Mutating a minibinder against a bacterial deaminase-reductase domain

The target is a bifunctional deaminase-reductase C-terminal domain-containing protein from Actinomycetes.

Target sequence: MRIRTYTFVTLDGFVSTPDGRPVQLLLPGFPGRTAYGLPEFLSTCEGVVMGRTTFLPALDAPDWPWTQPVFVLTSSALPDKAPADVQTASTAAELVQAMEAAGVTGDVHLIGGPSTIQAFHDIGTVDEVGLVLVPMIQGRGVRLTPSDIEPMSLTLQSTRTFPDGVIETFYRPQANGE

Starting binder: MTEREEKLERIQELLSQLREAAKDNEPARLYVEAVKFQIQIFTASIAATGDDELIDKMIEFLEELLEELEELNAQ

The two are predicted to dock like this:
Amino acid sequence: MRIRTYTFVTLDGFVSTPDGRPVQLLLPGFPGRTAYGLPEFLSTCEGVVMGRTTFLPALDAPDWPWTQPVFVLTSSALPDKAPADVQTASTAAELVQAMEAAGVTGDVHLIGGPSTIQAFHDIGTVDEVGLVLVPMIQGRGVRLTPSDIEPMSLTLQSTRTFPDGVIETFYRPQANGE
Amino acid sequence: MTEREEKLERIQELLSQLREAAKDNEPARLYVEAVKFQIQIFTASIAATGDDELIDKMIEFLEELLEELEELNAQ
């Protein structure tokens, strides 16, 4: 099982505006011209994991957005209208155990938000970091790592550039030591 | 129903039509699912900002995409 992210970030390290708008929404071509490698990325993932605040809006959608197993990081019960097969845990470590117990063996999309992604980073369970660099300097907002984190070295796996100046990168965390 | 609510309903109708129209064309299906994912995940942010110009741009894009896909299906 590999836990993977695909996160839009400004050159100066912000993932959202101060009022919580993801920086992807600020691209002139959103939504269509700003999909980049997302179609291919989504097609490779056999499960999805997210925080409560990322999850709750999906319950109001007319169509359930996921065909994969869904896992939610939350310490509170989900509303009764949540599908019965959505699984929850209050810590990232417990949620990893739930995914393994459910038989997830392939790639898992760790959608967000930034605090949830950092919770998985903090326990060393993010296996691939997808960063989509938007050509902006934001100056303020929510940082990619919104709280303190131990320094982490990354190995570049792949990169590509797009005509609008966006750069898509995938990194793997390096193992500790040599 | 407010004008913004009608536009948001129109977006959901267009996404449903796009999914149906793309179902037998794998590259199109993957692209439509990514567009749907983006809209679904960020709908609350889009609606809360009151950015009606962005909502209008989204409707125009989805309508153009549906037209293009239906034209391809008719070939």

All structures and binding changes here are computed predictions, not measurements.

1. Q: How does predicted affinity change with L to I at binder position 8?
A: It falls sharply. L8, in the first helix, has no steady target contact, yet the mutant cannot be placed reliably on the target. Contacts do not explain this; isoleucine's branching near the backbone may disturb the binder's own packing. The starting design remains the baseline.

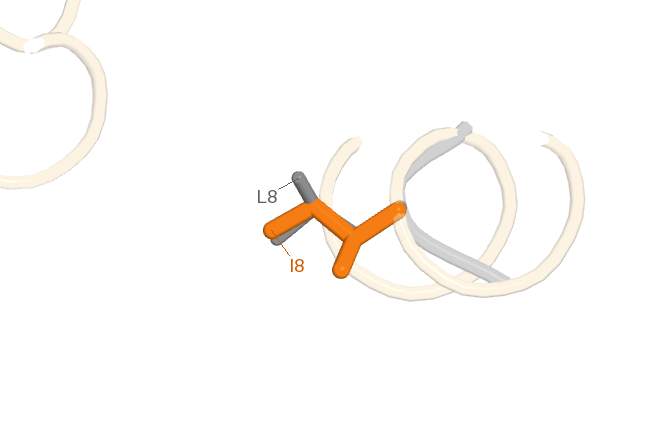
L to I at position 8, overlaid on the earlier pose with the old side chain gray and the new one orange; target residues, blue in these close-ups, are too distant to appear. Dashes in these pictures mark polar contacts in a single prediction; some don't hold up in repeat predictions, and the text doesn't count them.

2. Q: Would A to P at position 44 help or hurt the predicted interaction?
A: Hurt. Either residue, in the binder's second helix, rests against target P57, and binder R19 even gains a hydrogen bond to the backbone of target W64. The likely cost is structural, since proline breaks a helix's hydrogen bonding. The mutation is dropped.

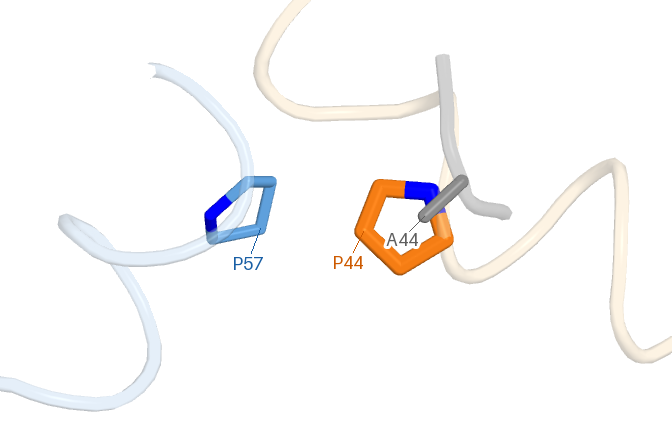
A to P at position 44, with target P57.

3. Q: What is the expected binding outcome of I to M at position 41?
A: Probably improved binding. In the second helix, I41 only grazes target T54, while methionine also brushes target W66 and I111. Its longer, flexible chain may suit this largely hydrophobic patch, although binder Q40 loses its packing on target P65. This mutant becomes the baseline.

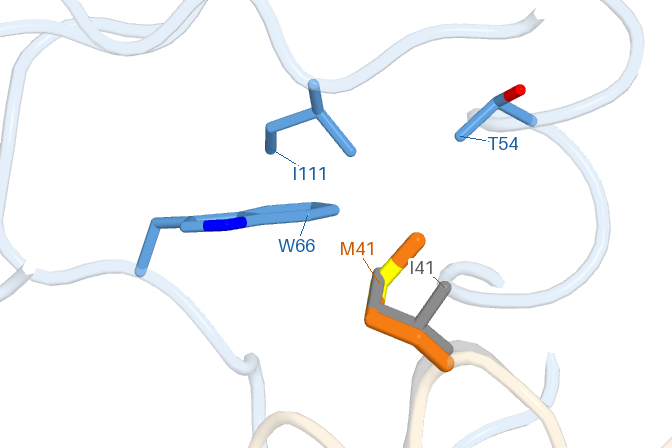
I to M at position 41, with target T54, W66 and I111.

4. Q: Is E to R at position 64 predicted to be affinity-enhancing, affinity-reducing or neutral?
A: Neutral. Neither side chain at this third-helix position contacts the target steadily, which may be why reversing the charge matters so little. Binder L54 picks up packing on target L25, but the baseline stays.

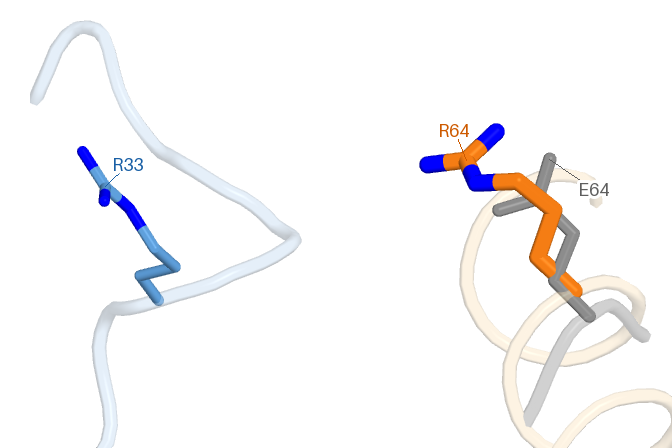
E to R at position 64, with target R33.

5. Q: Does K to I at position 57 give a stronger or weaker predicted binder?
A: Much weaker. In the third helix, lysine lightly touches target P31, whereas isoleucine grazes target R21. Binder Q40, S45 and T49 gain contacts, but binder L30, I46 and T49 lose their packing on target S43, L25 and R21, respectively. A hydrophobic replacement here seems to unsettle the wider fit, and it is discarded.

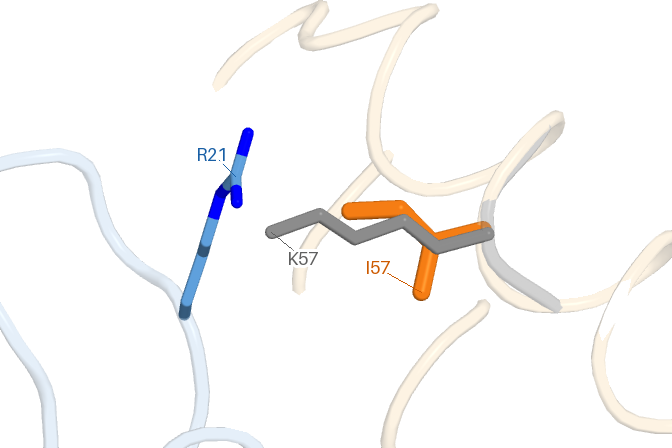
K to I at position 57, with target R21 and the old binder overlaid on the new pose.

6. Q: Are Q to N at position 40 and M to A at position 58 together likely to harm binding?
A: No, they are predicted to be beneficial. Binder Q40 skims target D63 and P65, while N40 has no steady contact in this model. Binder M58 packs against target F30 and P31, while alanine just reaches P31. Elsewhere, binder Q38 gains packing on target A35 and binder I46 loses it on target L25. Shorter side chains may let the helices settle better, though neither mutation can be credited alone. Both join M41 in the baseline.

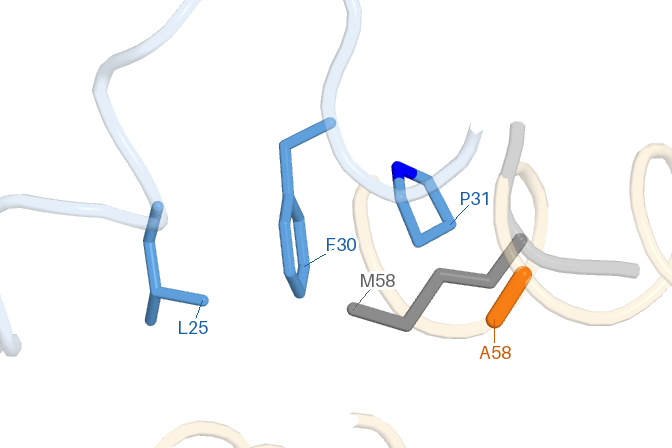
M to A at position 58, with target L25, F30 and P31.

7. Q: Describe the change in predicted affinity resulting from A to G at position 58.
A: It drops steeply. Both residues barely reach target P31, but binder Q38 loses its packing on target A35. Glycine's flexibility probably destabilizes the third helix, which alanine supports. A58 stays.

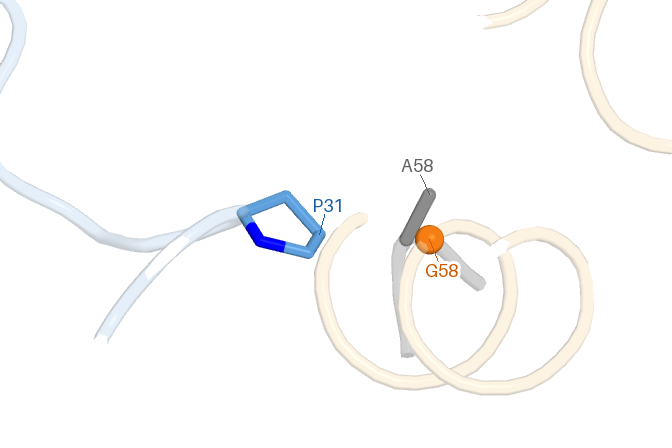
A to G at position 58, with target P31.

8. Q: Would Y to R at position 31 plus I to L at position 46 help or hurt predicted binding?
A: Hurt. Binder Y31 lightly touches target G32, R33, A35 and P39, of which arginine retains only P39. Leucine gives up the faint contact of binder I46 with target L25. New contacts with target P62 and W66 do not compensate. Positive charge near target R33 could be unfavorable, but either second-helix mutation may be responsible, and neither is kept.

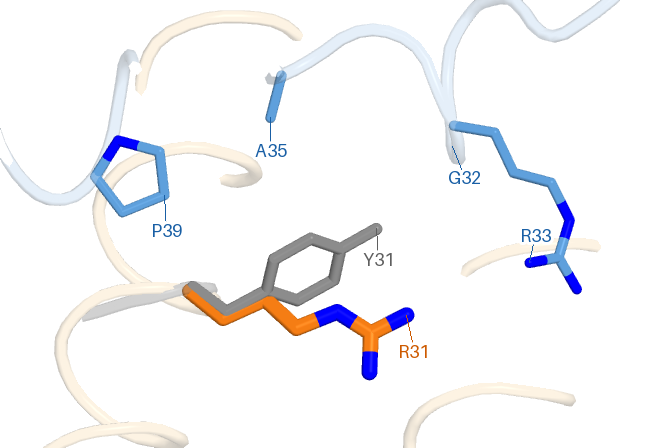
Y to R at position 31, with target G32, R33, A35 and P39.

9. Q: What binding outcome is expected from F to L at position 37 with S to N at position 45?
A: Probably diminished binding. Binder F37 lies against target L38, L42, H109 and I111, while leucine merely grazes L38. Asparagine trades the packing of binder S45 on target P22 for light contacts spanning G20 to P22 and L25. Binder M41 and A58 gain packing, but binder D51 loses its salt bridge to target R21. Losing the ring from a hydrophobic site is a plausible cause, though it is not tested alone. The baseline is unchanged.

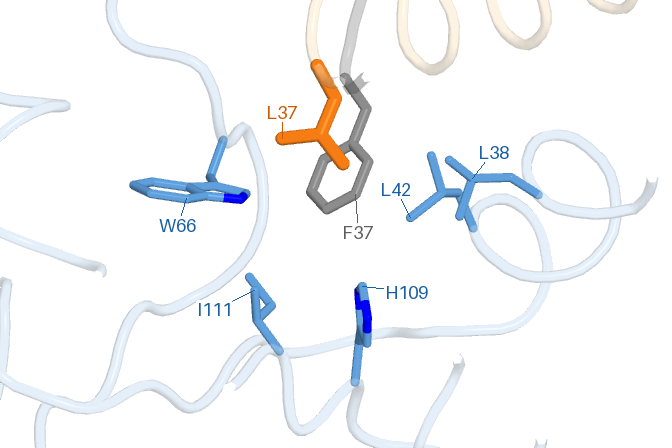
F to L at position 37, with target L38, L42, W66, H109 and I111.

10. Q: Classify the predicted effect of F to H at position 42 as affinity-enhancing, affinity-reducing or neutral.
A: Strongly affinity-reducing. Binder F42 packs against target L25 and F30. Histidine keeps these contacts, adds target P22 and Q24, and hydrogen-bonds to Q24, while binder Q38 loses its packing on target A35. Burying a polar ring against hydrophobic residues probably costs more than the hydrogen bond repays. F42 stays.

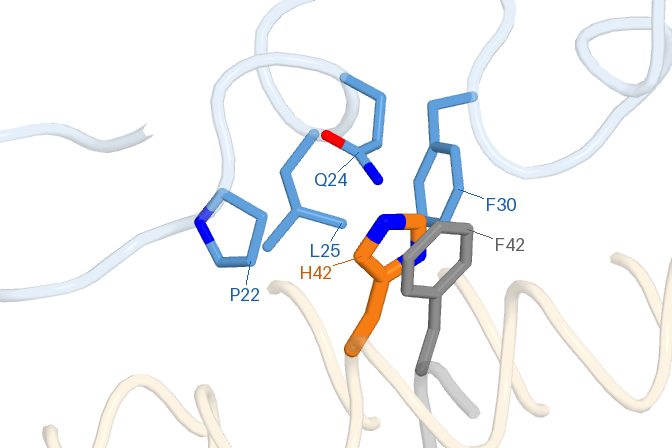
F to H at position 42, with target P22, Q24, L25 and F30.

11. Q: With M to Q at position 41 and F to Y at position 61, is the binder predicted to be stronger or weaker?
A: Far weaker. In the baseline, binder M41 brushes target T54 and I111, and binder F61 rests on target P31 and G32. The mutant has no dependable binding pose. Both mutations add polar groups at largely nonpolar contacts, so either could be the cause. Both are dropped.

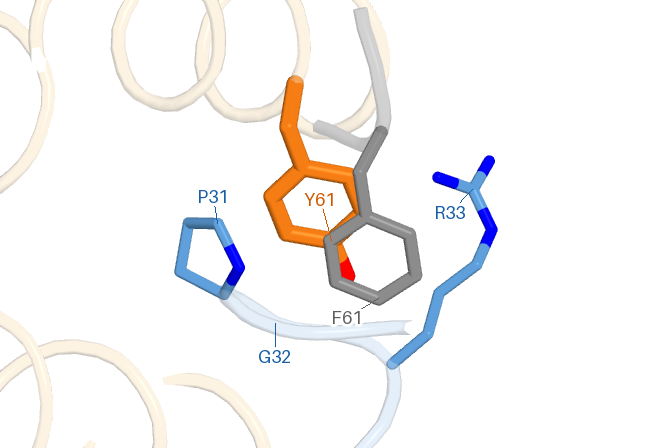
F to Y at position 61, with target P31, G32 and R33.

12. Q: Is Q to N at position 38, combined with S to V at position 45, likely to harm binding?
A: Yes, the predicted loss is large. Binder Q38 hydrogen-bonds to the backbone of target T34 and packs on A35 and L38. Asparagine, apparently too short, loses the bond and makes only faint contacts. Valine adds target R21 to serine's contact with P22, but binder A44 loses its packing on target P57. The effects cannot be separated, and the baseline stands.

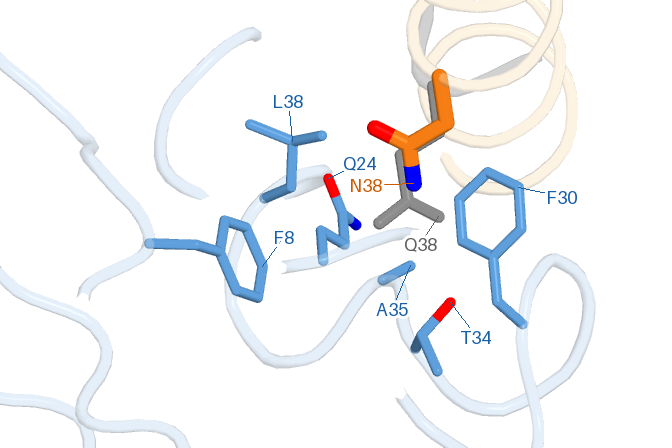
Q to N at position 38, with target residues including T34, A35 and L38.

13. Q: How does predicted affinity respond to A to L at position 34 plus L to A at position 54?
A: It falls sharply. Binder A34 sits against target L38 and P39, and binder L54 against target L25, but the mutant yields no reliable placement. Leucine may crowd the first site, or alanine may leave a gap at the second. Neither is retained.

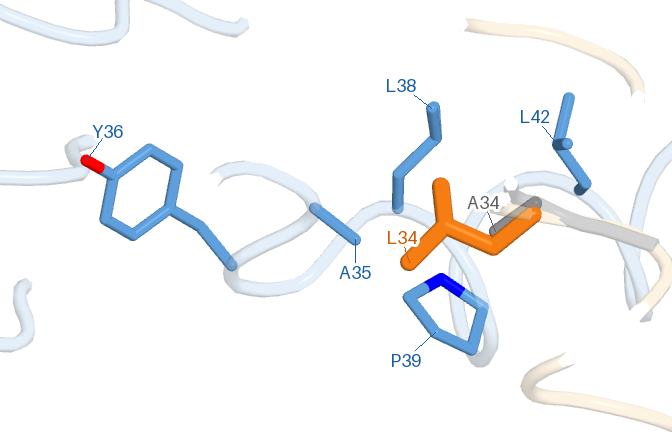
A to L at position 34, overlaid on the earlier pose, with target residues including L38, P39 and L42.

14. Q: Would A to W at position 58 help or hurt the modelled interaction?
A: Hurt, substantially. Tryptophan presses on target P31, which alanine only skims, but the binder shifts. Binder Q38 loses its hydrogen bond to target T34 and its packing on A35, and binder F42 loses its packing on target L25. The bulky ring seems to pry these contacts apart, and it is not kept.

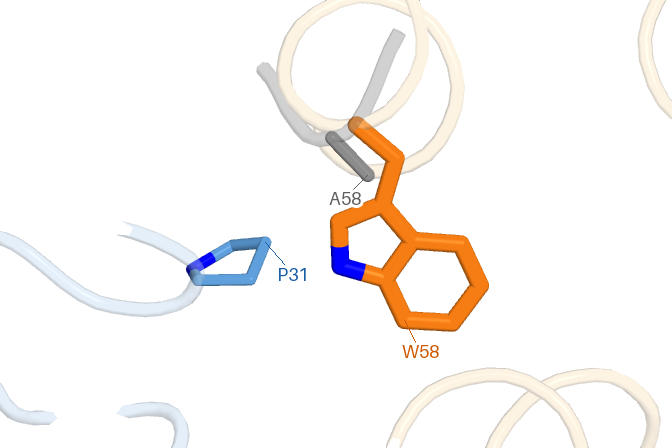
A to W at position 58, with target P31.

15. Q: What is the expected binding outcome of A to R at position 58?
A: Probably greatly diminished binding. Alanine's light touch on target P31 gives way to a complex that cannot be modelled confidently. A long, charged side chain likely fits poorly beside this nonpolar loop residue. The baseline keeps A58.

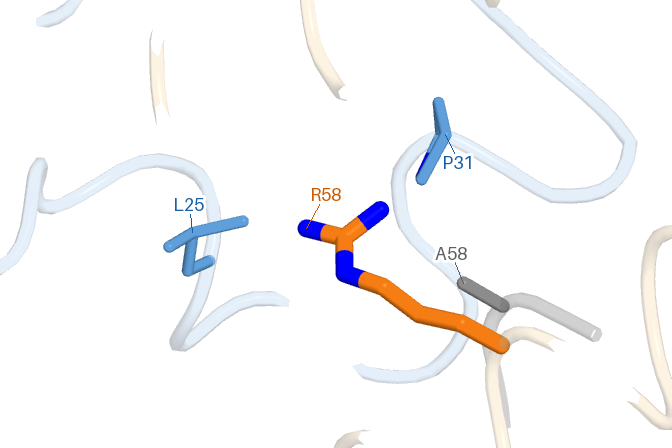
A to R at position 58, with target L25 and P31.

16. Q: Is S to A at position 45 expected to enhance affinity, reduce it or be neutral?
A: Enhance it. Serine packs on target P22, whereas alanine has no steady contact. The gains lie elsewhere: binder L8 and I11 pack against target P62, and binder F37 against target W66. Alanine may stabilize the second helix and avoid burying a hydroxyl group. This mutant becomes the baseline.

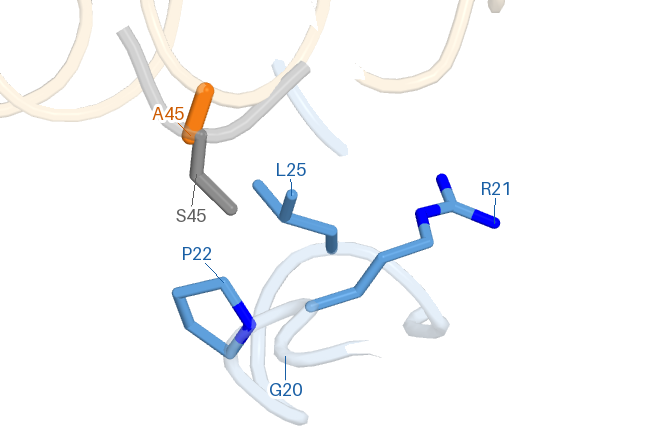
S to A at position 45, with target G20, R21, P22 and L25.

17. Q: Do A to I at position 44 and L to F at position 54 make a stronger or weaker predicted binder?
A: Weaker. Isoleucine adds target A61 to alanine's contacts with P57 and D60, and phenylalanine packs against target L25, F30 and P31, which leucine only grazes. Binder Y31 gains packing on target A35, but binder L8, Q38 and N40 lose theirs on target P62, A35 and A61, respectively. Extra bulk at either position may displace other contacts. Both mutations are dropped.

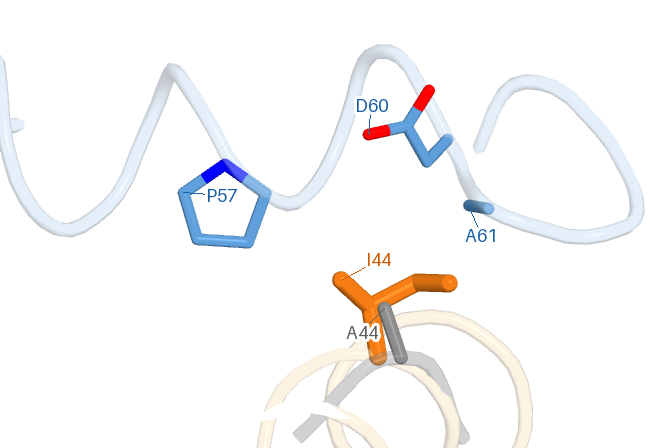
A to I at position 44, with target P57, D60 and A61.

18. Q: Is T to L at position 49 likely to be harmful to binding?
A: Yes, harm is predicted. Near the end of the second helix, threonine barely reaches target R21. Leucine packs against it, but binder M41 loses its packing on target P65. A larger hydrophobic group may suit this charged edge poorly, though the contacts leave the cause uncertain. T49 stays.

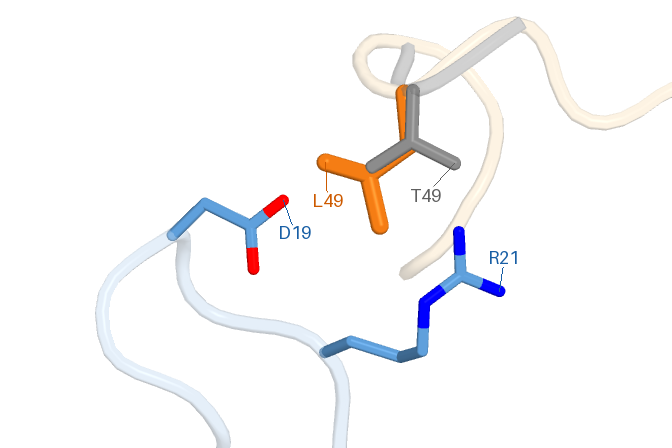
T to L at position 49, with target D19 and R21.

The best design is mutant 16, which carries Q to N at position 40, I to M at position 41, S to A at position 45 and M to A at position 58. Its interface is modelled confidently, and its predicted binding is far better than that of the starting design.

Final binder: MTEREEKLERIQELLSQLREAAKDNEPARLYVEAVKFQINMFTAAIAATGDDELIDKAIEFLEELLEELEELNAQ

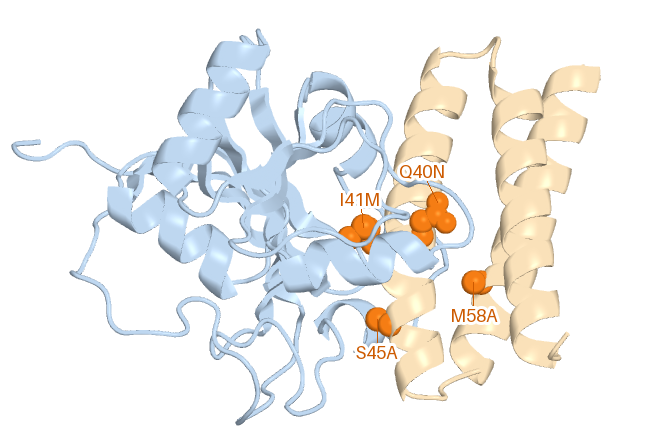
The final complex, with the target pale blue, the binder pale orange and the side chains that differ from the start as orange spheres.

For this target, the predictions favor a hydrophobic center on the binder's second helix: F37 against target L42, W66, H109 and I111, flexible M41 against target P65 and W66, and F42 against target L25 and F30. Binder F61 covers target P31 and G32, while the first helix rests on target P62.

Polar contacts surround this center. Binder Q38 reaches the backbone of target T34, and in the final model binder N40 hydrogen-bonds to the backbone of target D63. Binder K36, D51 and E68 form salt bridges with target D63, R21 and R33, respectively.

The predictions also favor small, helix-friendly alanine at binder positions 44, 45 and 58, and probably 34, along with keeping L8, T49 and K57. They argue against proline at 44, a polar ring at 42, and glycine, tryptophan or arginine at 58. Extra contact at one position is a poor guide, since it often comes with losses elsewhere.